# Nanobody recognition of the sulfur carrier protein ThiS

The site studied on ThiS from Formicincola oecophyllae posed a problem of mixed chemistry. Leucine, valine and aromatic side chains lay among charged groups, on a surface built from a helix, several strands and their loops. A binder had to cover the nonpolar parts without stripping water from polar groups that it could not pair. The binder here was a 124-residue nanobody (VHH), numbered sequentially along its chain.

Target sequence: MPQRAETAPEAGGGHFILNGERYALPLGKAPLSLAQVLEALSVEPYQVATAHNGQFIPQGARKARMVRAGDRVEVIAPMQGG

Starting nanobody: QVQLQQSGGGLVQAGGSLRLSCAASGRTSSIRFMGWFRQAPGKEREFVGGIAFIGSLTTYADSVRGRFTISRDDAKATVYLQMNSLKPEDTAVYYCATNPRGFSLSAGSSYDIWGQGTQVTVSS

In silico complex, binder last:
């Protein structure tokens, strides 16, 4: 069961997994940074912890961390800032 | 602020195709993500799929993946839901929604702004 089962128009860029959900990357566009992925999905960057391919990525490093086909991203929203 | 006007819909035979449109008006430059939801009679509303305006990232519910395609027209702030290989279980009122808050883009309660809904009926 490939994570990219139906490859026609959306398949040119492949996909990544965010919190277990598949997101298709558009063909021909520059990859998005982790910061841009959070913005695209309306995630408040201050309120989350992020991991990219199993590695914790602090907020200040997200702009340099590119998300590519086959990557796994985990976004964890802490319950309370406290 | 932002209003969503839906069009398309109707009655179609199983195996057929239909395209729904969701046209945004007002402060459309503030739109970041558009989701599609559907609700069949007696069932809870469920996520169908969505598209991020930045990067054009798309995601789909498993039940429609490979049959439905979401695209957008940048010039008009319009999002389309192309539905192919339709089945009777796709019969529902379809809604577009935007301005999600919080983290769960597949949860309808996260969205502040909704289209009016359009009926899709798939006959066998």
């Amino acid at each position: 069961m490939p994570q990219r089962a139906e490859t026609a128009p959306e398949a040119g860029g492949g996909h990544f997994i965010l919190n277990g959900e598949r997101y298709a990357l558009p063909l021909g566009k520059a990859p998005l940074s982790l910061a841009q992925v959070l913005e695209a999905l309306s995630v408040e960057p201050y309120q989350v912890a992020t991991a990219h391919n199993g590695q914790f990525i602090p907020q200040g490093a997200r702009k340099a961390r590119m998300v590519r086909a086959g990557d796994r991203v985990e976004v964890i929203a802490p319950m309370q800032g406290g | 602020q932002v209003q969503l006007q839906q069009s398309g819909g109707g009655l179609v035979q199983a195996g057929g195709s239909l395209r729904l449109s969701c046209a945004a008006s007002g402060r459309t430059s503030s739109i970041r993500f558009m989701g599609w939801f559907r609700q069949a009679p007696g069932k809870e509303r469920e996520f169908v799929g969505g598209i991020a305006f930045i990067g054009s990232l798309t995601t789909y519910a498993d039940s429609v993946r490979g049959r439905f395609t979401i695209s957008r027209d940048d010039a008009k702030a319009t999002v389309y839901l192309q539905m192919n290989s339709l089945k009777p279980e796709d019969t529902a009122v379809y809604y577009c929604a935007t301005n999600p808050r919080g983290f769960s883009l597949s949860a309808g309660s996260s969205y502040d702004i909704w289209g009016q809904g359009t009926q899709v009926t798939v006959s066998s």

No structure or outcome here was measured; all of them are computed predictions.

In the starting model, the binder's CDR2 ran along a target strand, with T58 and T59 hydrogen bonded to the backbone of target A24 and R22. Binder A52, I54 and F33 rested on the target's helix, L57 on target F16 and L32, F103 on target V43 and V75, and L105 on target L41. Each round edited the parent sequence, meaning the best design up to that point, and was compared with it. Edited positions always belong to the binder.

## The rim of the site and the L41 patch

Round 1 made the edits S56->I and S106->G, which according to the structural model decreased binding. Both serines had been marginal, S56 grazing target A24, P26 and K29, and S106 grazing target E21. The variant could not be placed reliably on the target. A branched side chain in CDR2 or a more flexible CDR3 may have disturbed the loops, but the two effects were not separated.

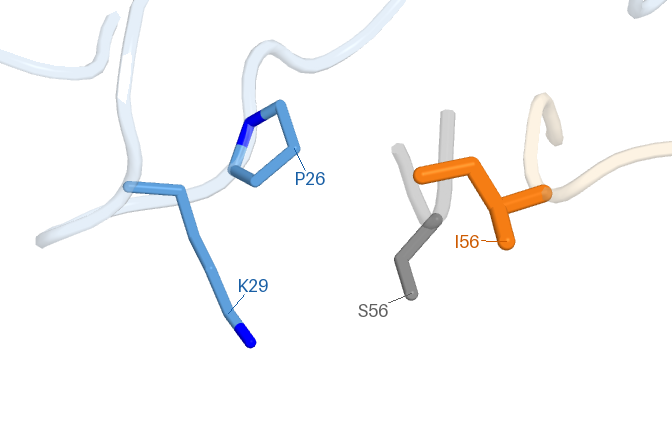
S56->I near target P26 and K29, with the old side chain in gray, the new one in orange and target residues in blue. Each close-up shows one of several predicted models, with close polar atoms joined by dashes; the text follows the consensus of the predictions, so the two can differ.

Round 2 tried R32->K in CDR1, and its predicted effect was to keep affinity about the same. The arginine had only brushed target E39, A40 and S42, whereas the lysine packed against E39 and kept the positive charge. Elsewhere, binder R65 lost its packing on target R22. The starting sequence remained the parent.

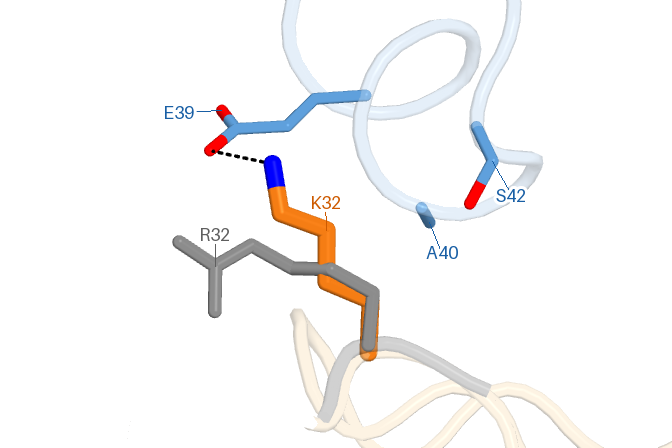
R32->K beside target E39, A40 and S42.

In round 3, predicted affinity for the L105->E and S106->Y variant went down. L105 had lain against target L41 and S106 at the edge of target E21, and the variant had no dependable binding mode. A carboxylate is a poor partner for leucine, which may explain the loss, although the bulky tyrosine could also have contributed.

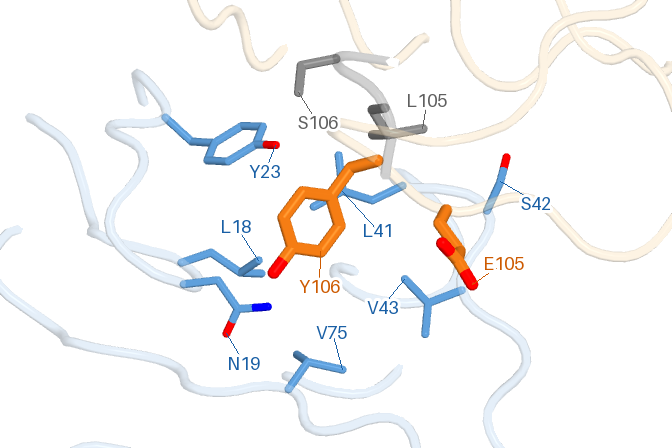
L105->E and S106->Y laid onto the parent's pose, with target Y23, L41, V43 and V75 among the residues drawn.

Round 4 tested L105->G alone, and in the model it weakened binding. Glycine removed the side chain that had covered target L41, and the position of the nanobody became uncertain. Together with round 3, this suggested that the starting pose relied on nonpolar bulk at 105, though glycine may also have loosened the loop.

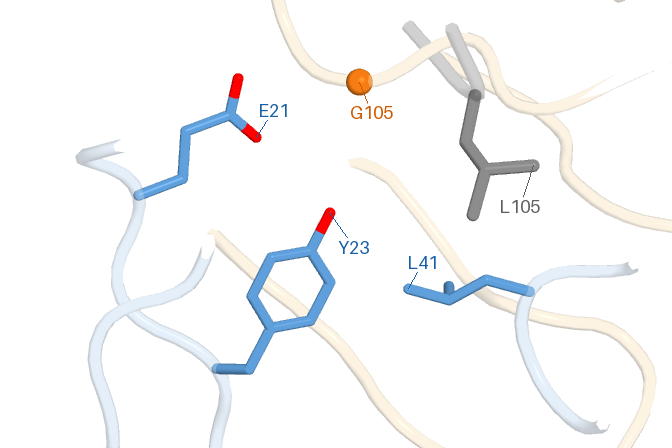
L105->G near target E21, Y23 and L41.

## CDR2 and the edge of the helix

Round 5 paired G55->S with S56->N, and the expected result was lower affinity. G55 had made only glancing contact with target P26 and L32, next to the equally peripheral S56. The model found no convincing pose for the variant. Small polar groups probably had little to offer that nonpolar surface in return for the backbone freedom of glycine.

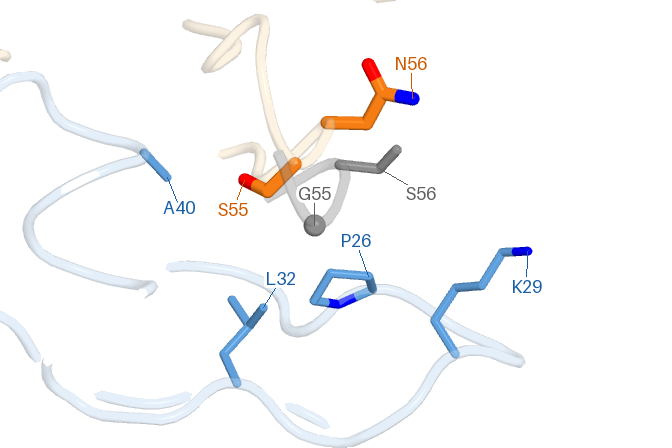
G55->S and S56->N near target P26, K29, L32 and A40.

In round 6, computed affinity for the G55->D and L57->N variant fell sharply. L57 had packed on target F16 and L32, and G55 had skirted the same patch. Asparagine is close to leucine in size but polar, and aspartate added a charge beside it. No clear pose emerged, plausibly because both groups were costly to bury there.

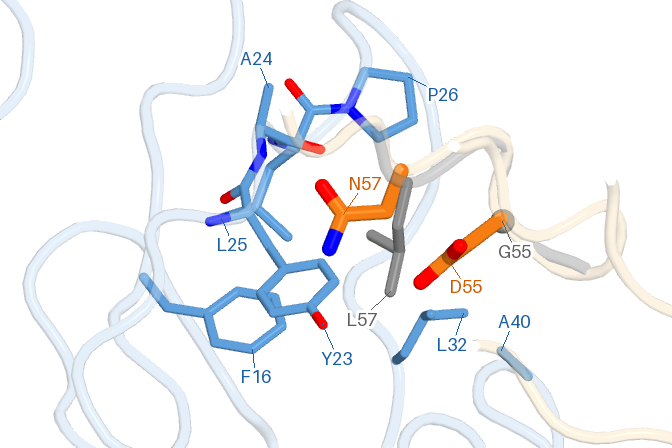
G55->D and L57->N laid onto the parent's pose, with target F16, P26, L32 and A40 among the residues drawn.

Round 7 returned to CDR1 with R32->Y, which according to the model reduced binding. The arginine's light contacts with target E39, A40 and S42 gave way to a complex that could not be modelled with confidence. Since lysine had been tolerated, either the lost charge or the rigid ring could have been responsible.

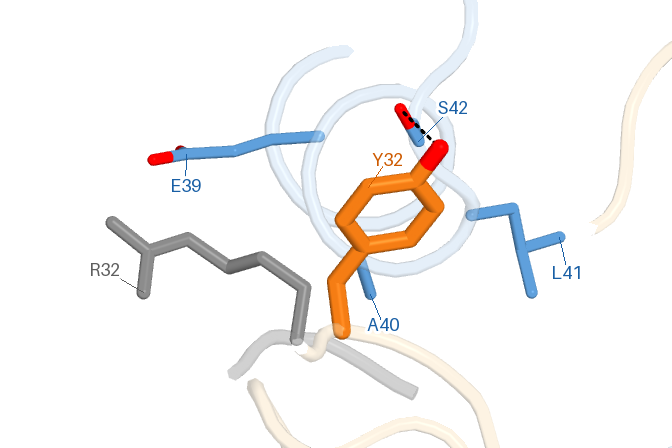
R32->Y beside target E39, A40, L41 and S42.

Round 8 combined G55->S and T58->S, with the predicted effect of lowering affinity. T58 had formed a backbone-to-backbone hydrogen bond with target A24, and the variant's placement was unresolved. Serine can make the same bond but favors strand conformations less than threonine does. Serine at 55 had also been present in round 5, so the loss could not be assigned to position 58.

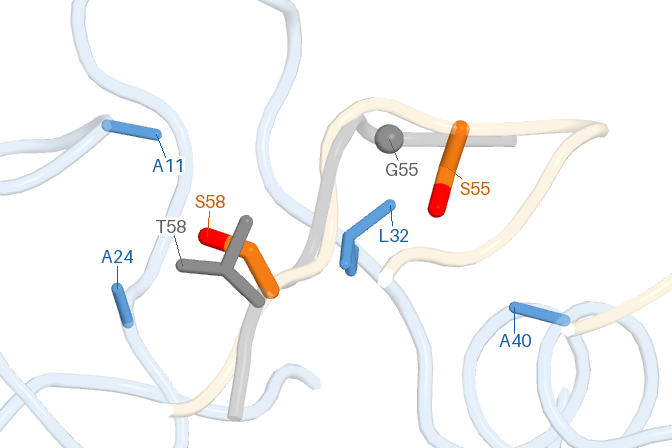
G55->S and T58->S near target A24, L32 and A40.

In round 9, predicted affinity for the G55->I and T59->W variant dropped steeply. T59 had hydrogen bonded to the backbone of target R22 and packed on target Y23, and no reliable pose survived the edits. Tryptophan lacks threonine's hydroxyl and may have been too large to lie along the strand, while branched isoleucine may have strained the loop at 55. The parent sequence was still the starting one.

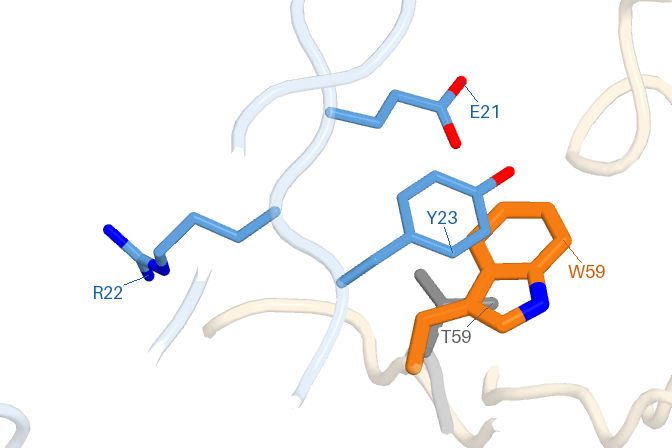
T59->W beside target E21, R22 and Y23.

## The V43 and V75 patch and the strand pairing

Round 10 introduced G55->Y and F103->L, which according to the structural model increased binding. Where glycine had scarcely reached the target, Y55 packed on target L32, Q36 and E39 and hydrogen bonded to E39. L103 kept the phenylalanine's contacts with target V43 and V75 and also reached A77, and the overall pose shifted.

Tyrosine offered a broad ring for packing and a hydroxyl far enough out to meet the carboxylate, a combination that serine, aspartate and isoleucine had lacked. That was a plausible source of the gain, but neither edit was tested alone. Both were carried into the new parent sequence.

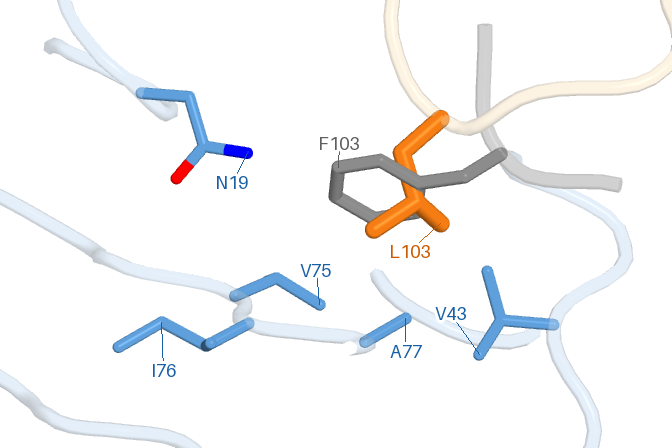
F103->L near target V43, V75 and A77.

Round 11 made T58->I, and its computed effect was to leave affinity roughly unchanged. Isoleucine preserved the main-chain hydrogen bond with target A24. Both residues are branched at the beta carbon and suit strands, so backbone geometry appeared to matter more here than the hydroxyl. The parent kept T58.

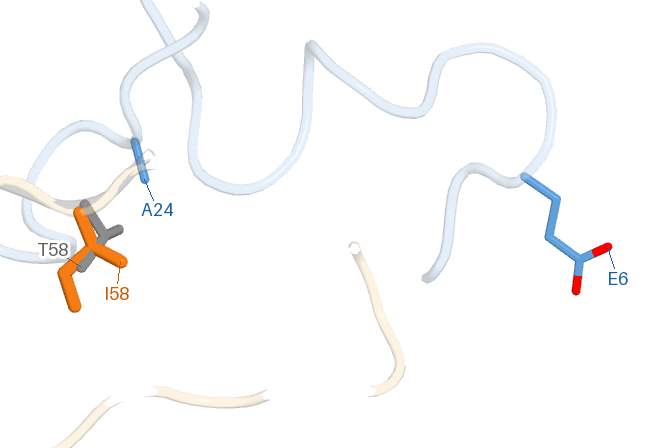
T58->I near target E6 and A24.

In round 12, predicted affinity for the L103->M variant stayed about the same. Methionine covered target V43, V75 and A77 as leucine had, and binder L105 regained packing on target L41, a contact missing from the new parent. The patch seemed to accept either nonpolar side chain, and L103 was retained.

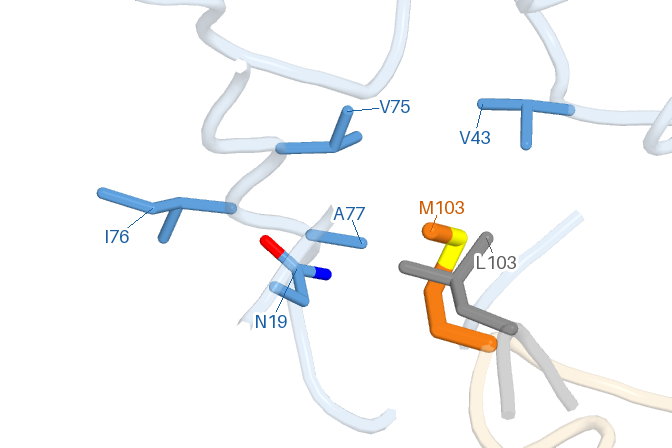
L103->M near target V43, V75 and A77.

Round 13 combined S56->G and T58->P, which in the model greatly decreased binding. S56 had no stable target contact in this parent, whereas T58 paired with the backbone of target A24. The variant did not settle into a trustworthy pose. Proline has no backbone NH and restricts the chain's shape, making disruption of the strand pairing the likelier cause.

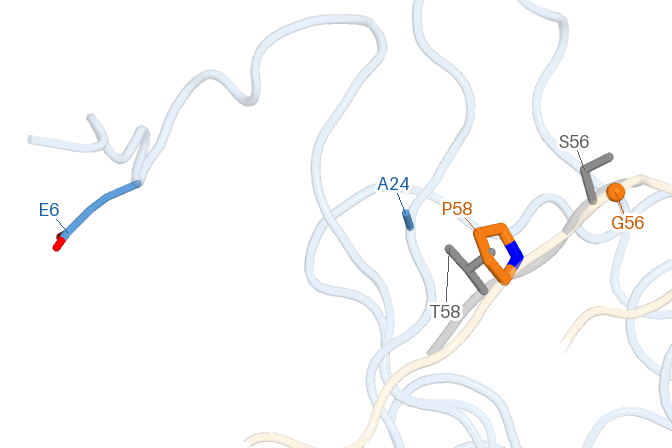
S56->G and T58->P near target E6 and A24.

## CDR1 and the CDR3 loop

Round 14 paired R32->K with S56->G, and affinity was predicted to hold about level. The arginine had grazed target S42 and the lysine grazed A40 and S42, while position 56 lacked a lasting contact before and after. Tolerance of glycine here pointed further to the proline as the problem in round 13. Neither edit was kept.

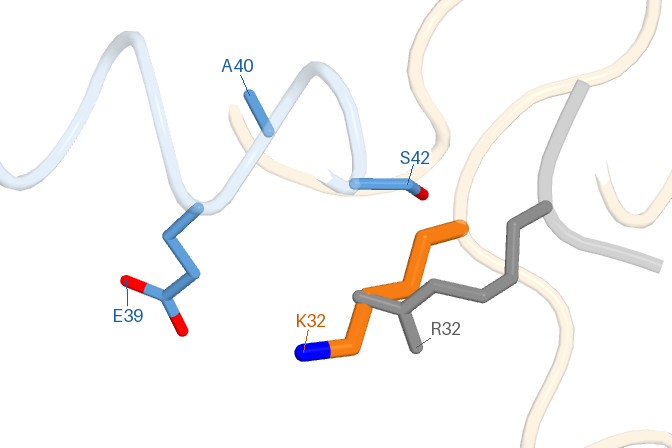
R32->K with target E39, A40 and S42.

In round 15, expected affinity for the R32->T variant remained much the same. Threonine packed on target S42 and hydrogen bonded to it, replacing the arginine's faint contact, yet the exposed bond brought no clear gain. Positive charge seemed dispensable in this parent, hinting that the ring had been the difficulty in round 7. R32 stayed in place.

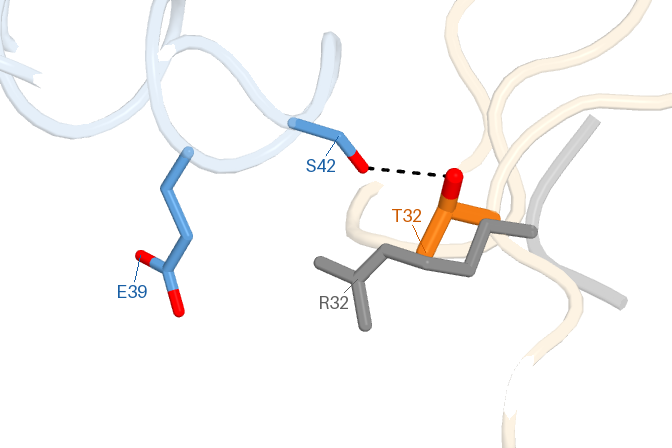
R32->T near target E39 and S42.

Round 16 made P100->L in CDR3, which according to the structural model greatly increased binding. Neither proline nor leucine had a steady contact with the target, so the contacts did not explain the result. Releasing the proline's backbone constraint, or adding packing within the nanobody, may have helped CDR3 present its other residues. This variant became the parent sequence.

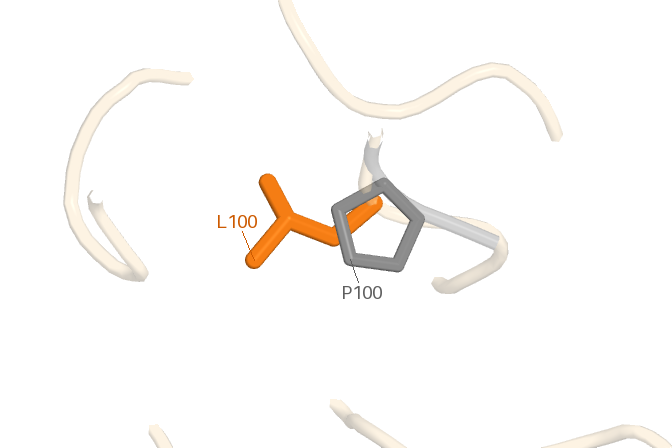
P100->L, with no target residue close enough to be drawn.

Round 17 tried F33->Y, and the modelled effect was to lower affinity. F33 had packed on target L41 and S42. The tyrosine still packed on L41 and formed hydrogen bonds to its backbone and to S42, but binder A52 lost its packing on target A40. The new bonds may not have repaid the cost of burying a hydroxyl and disturbing a neighbor, and F33 was kept.

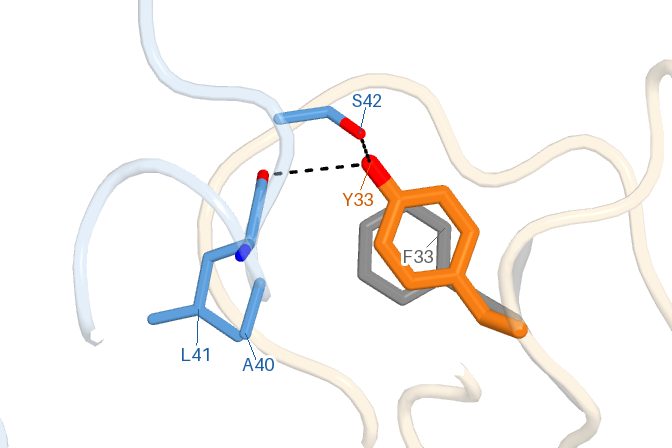
F33->Y beside target A40, L41 and S42.

In round 18, predicted affinity for the Y55->S and L103->V variant went far down. Serine gave up the ring that had packed on target L32, Q36 and E39, along with the reach to bond to E39. Valine shortened the side chain that had covered target V43 and V75. The variant had no well-defined pose, and the share of each edit was unknown. Both were discarded.

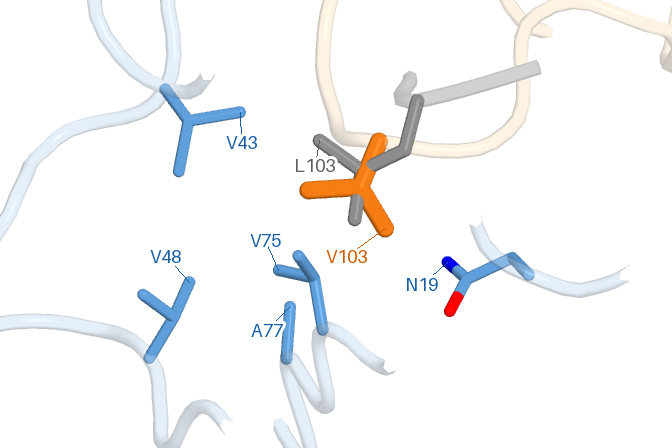
L103->V near target V43, V75 and A77.

## The assembled interface

The best design came from round 16 and carried G55->Y, P100->L and F103->L. It was predicted to bind far better than the starting nanobody, with a confidently modelled interface.

Final nanobody: QVQLQQSGGGLVQAGGSLRLSCAASGRTSSIRFMGWFRQAPGKEREFVGGIAFIYSLTTYADSVRGRFTISRDDAKATVYLQMNSLKPEDTAVYYCATNLRGLSLSAGSSYDIWGQGTQVTVSS

In this model, binder S104 and S106 both hydrogen bonded to target E21, and L57 packed on target F16, P26, L32 and A40. Binder L105 was no longer among the steady contacts, and R65 still lay close to the like-charged target R22.

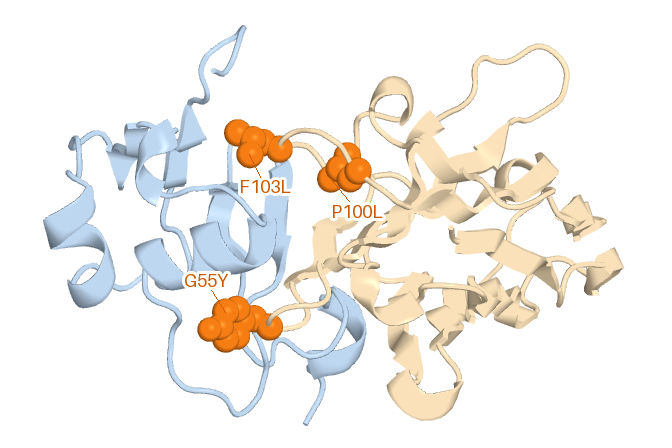
The whole final complex, with the target in pale blue, the binder in pale orange and the side chains that differ from the start as orange spheres.

## What ThiS asks of a binder

The predictions favored nonpolar cover for the helix and the patches beside it. That meant phenylalanine at binder position 33 against target L41, A52 and I54 against target A40, and leucine at 57 against target F16 and L32. At 103, leucine or methionine suited target V43 and V75. Tyrosine was the preferred residue at 55, packing on the helix and bonding to target E39, though its benefit was seen only together with F103->L.

Along the target strand, the models favored intact backbone pairing with A24, through threonine or isoleucine at 58, and threonine at 59 beside R22 and Y23. In CDR3 they strongly preferred leucine to proline at 100, despite its lack of direct contact, and the best design placed serines at 104 and 106 against target E21. Position 32 accepted arginine, lysine or threonine.

The predictions argued against tyrosine at 32 or 33, and against removing the leucine side chain at 105, at least in the starting pose. From paired edits, and so with less certainty, they also disfavored proline at 58, tryptophan at 59, small polar residues at 55 or 57, valine at 103 and glutamate at 105. Added hydrogen bonds did not by themselves raise predicted affinity, and the models gave no reason to trade existing packing for them.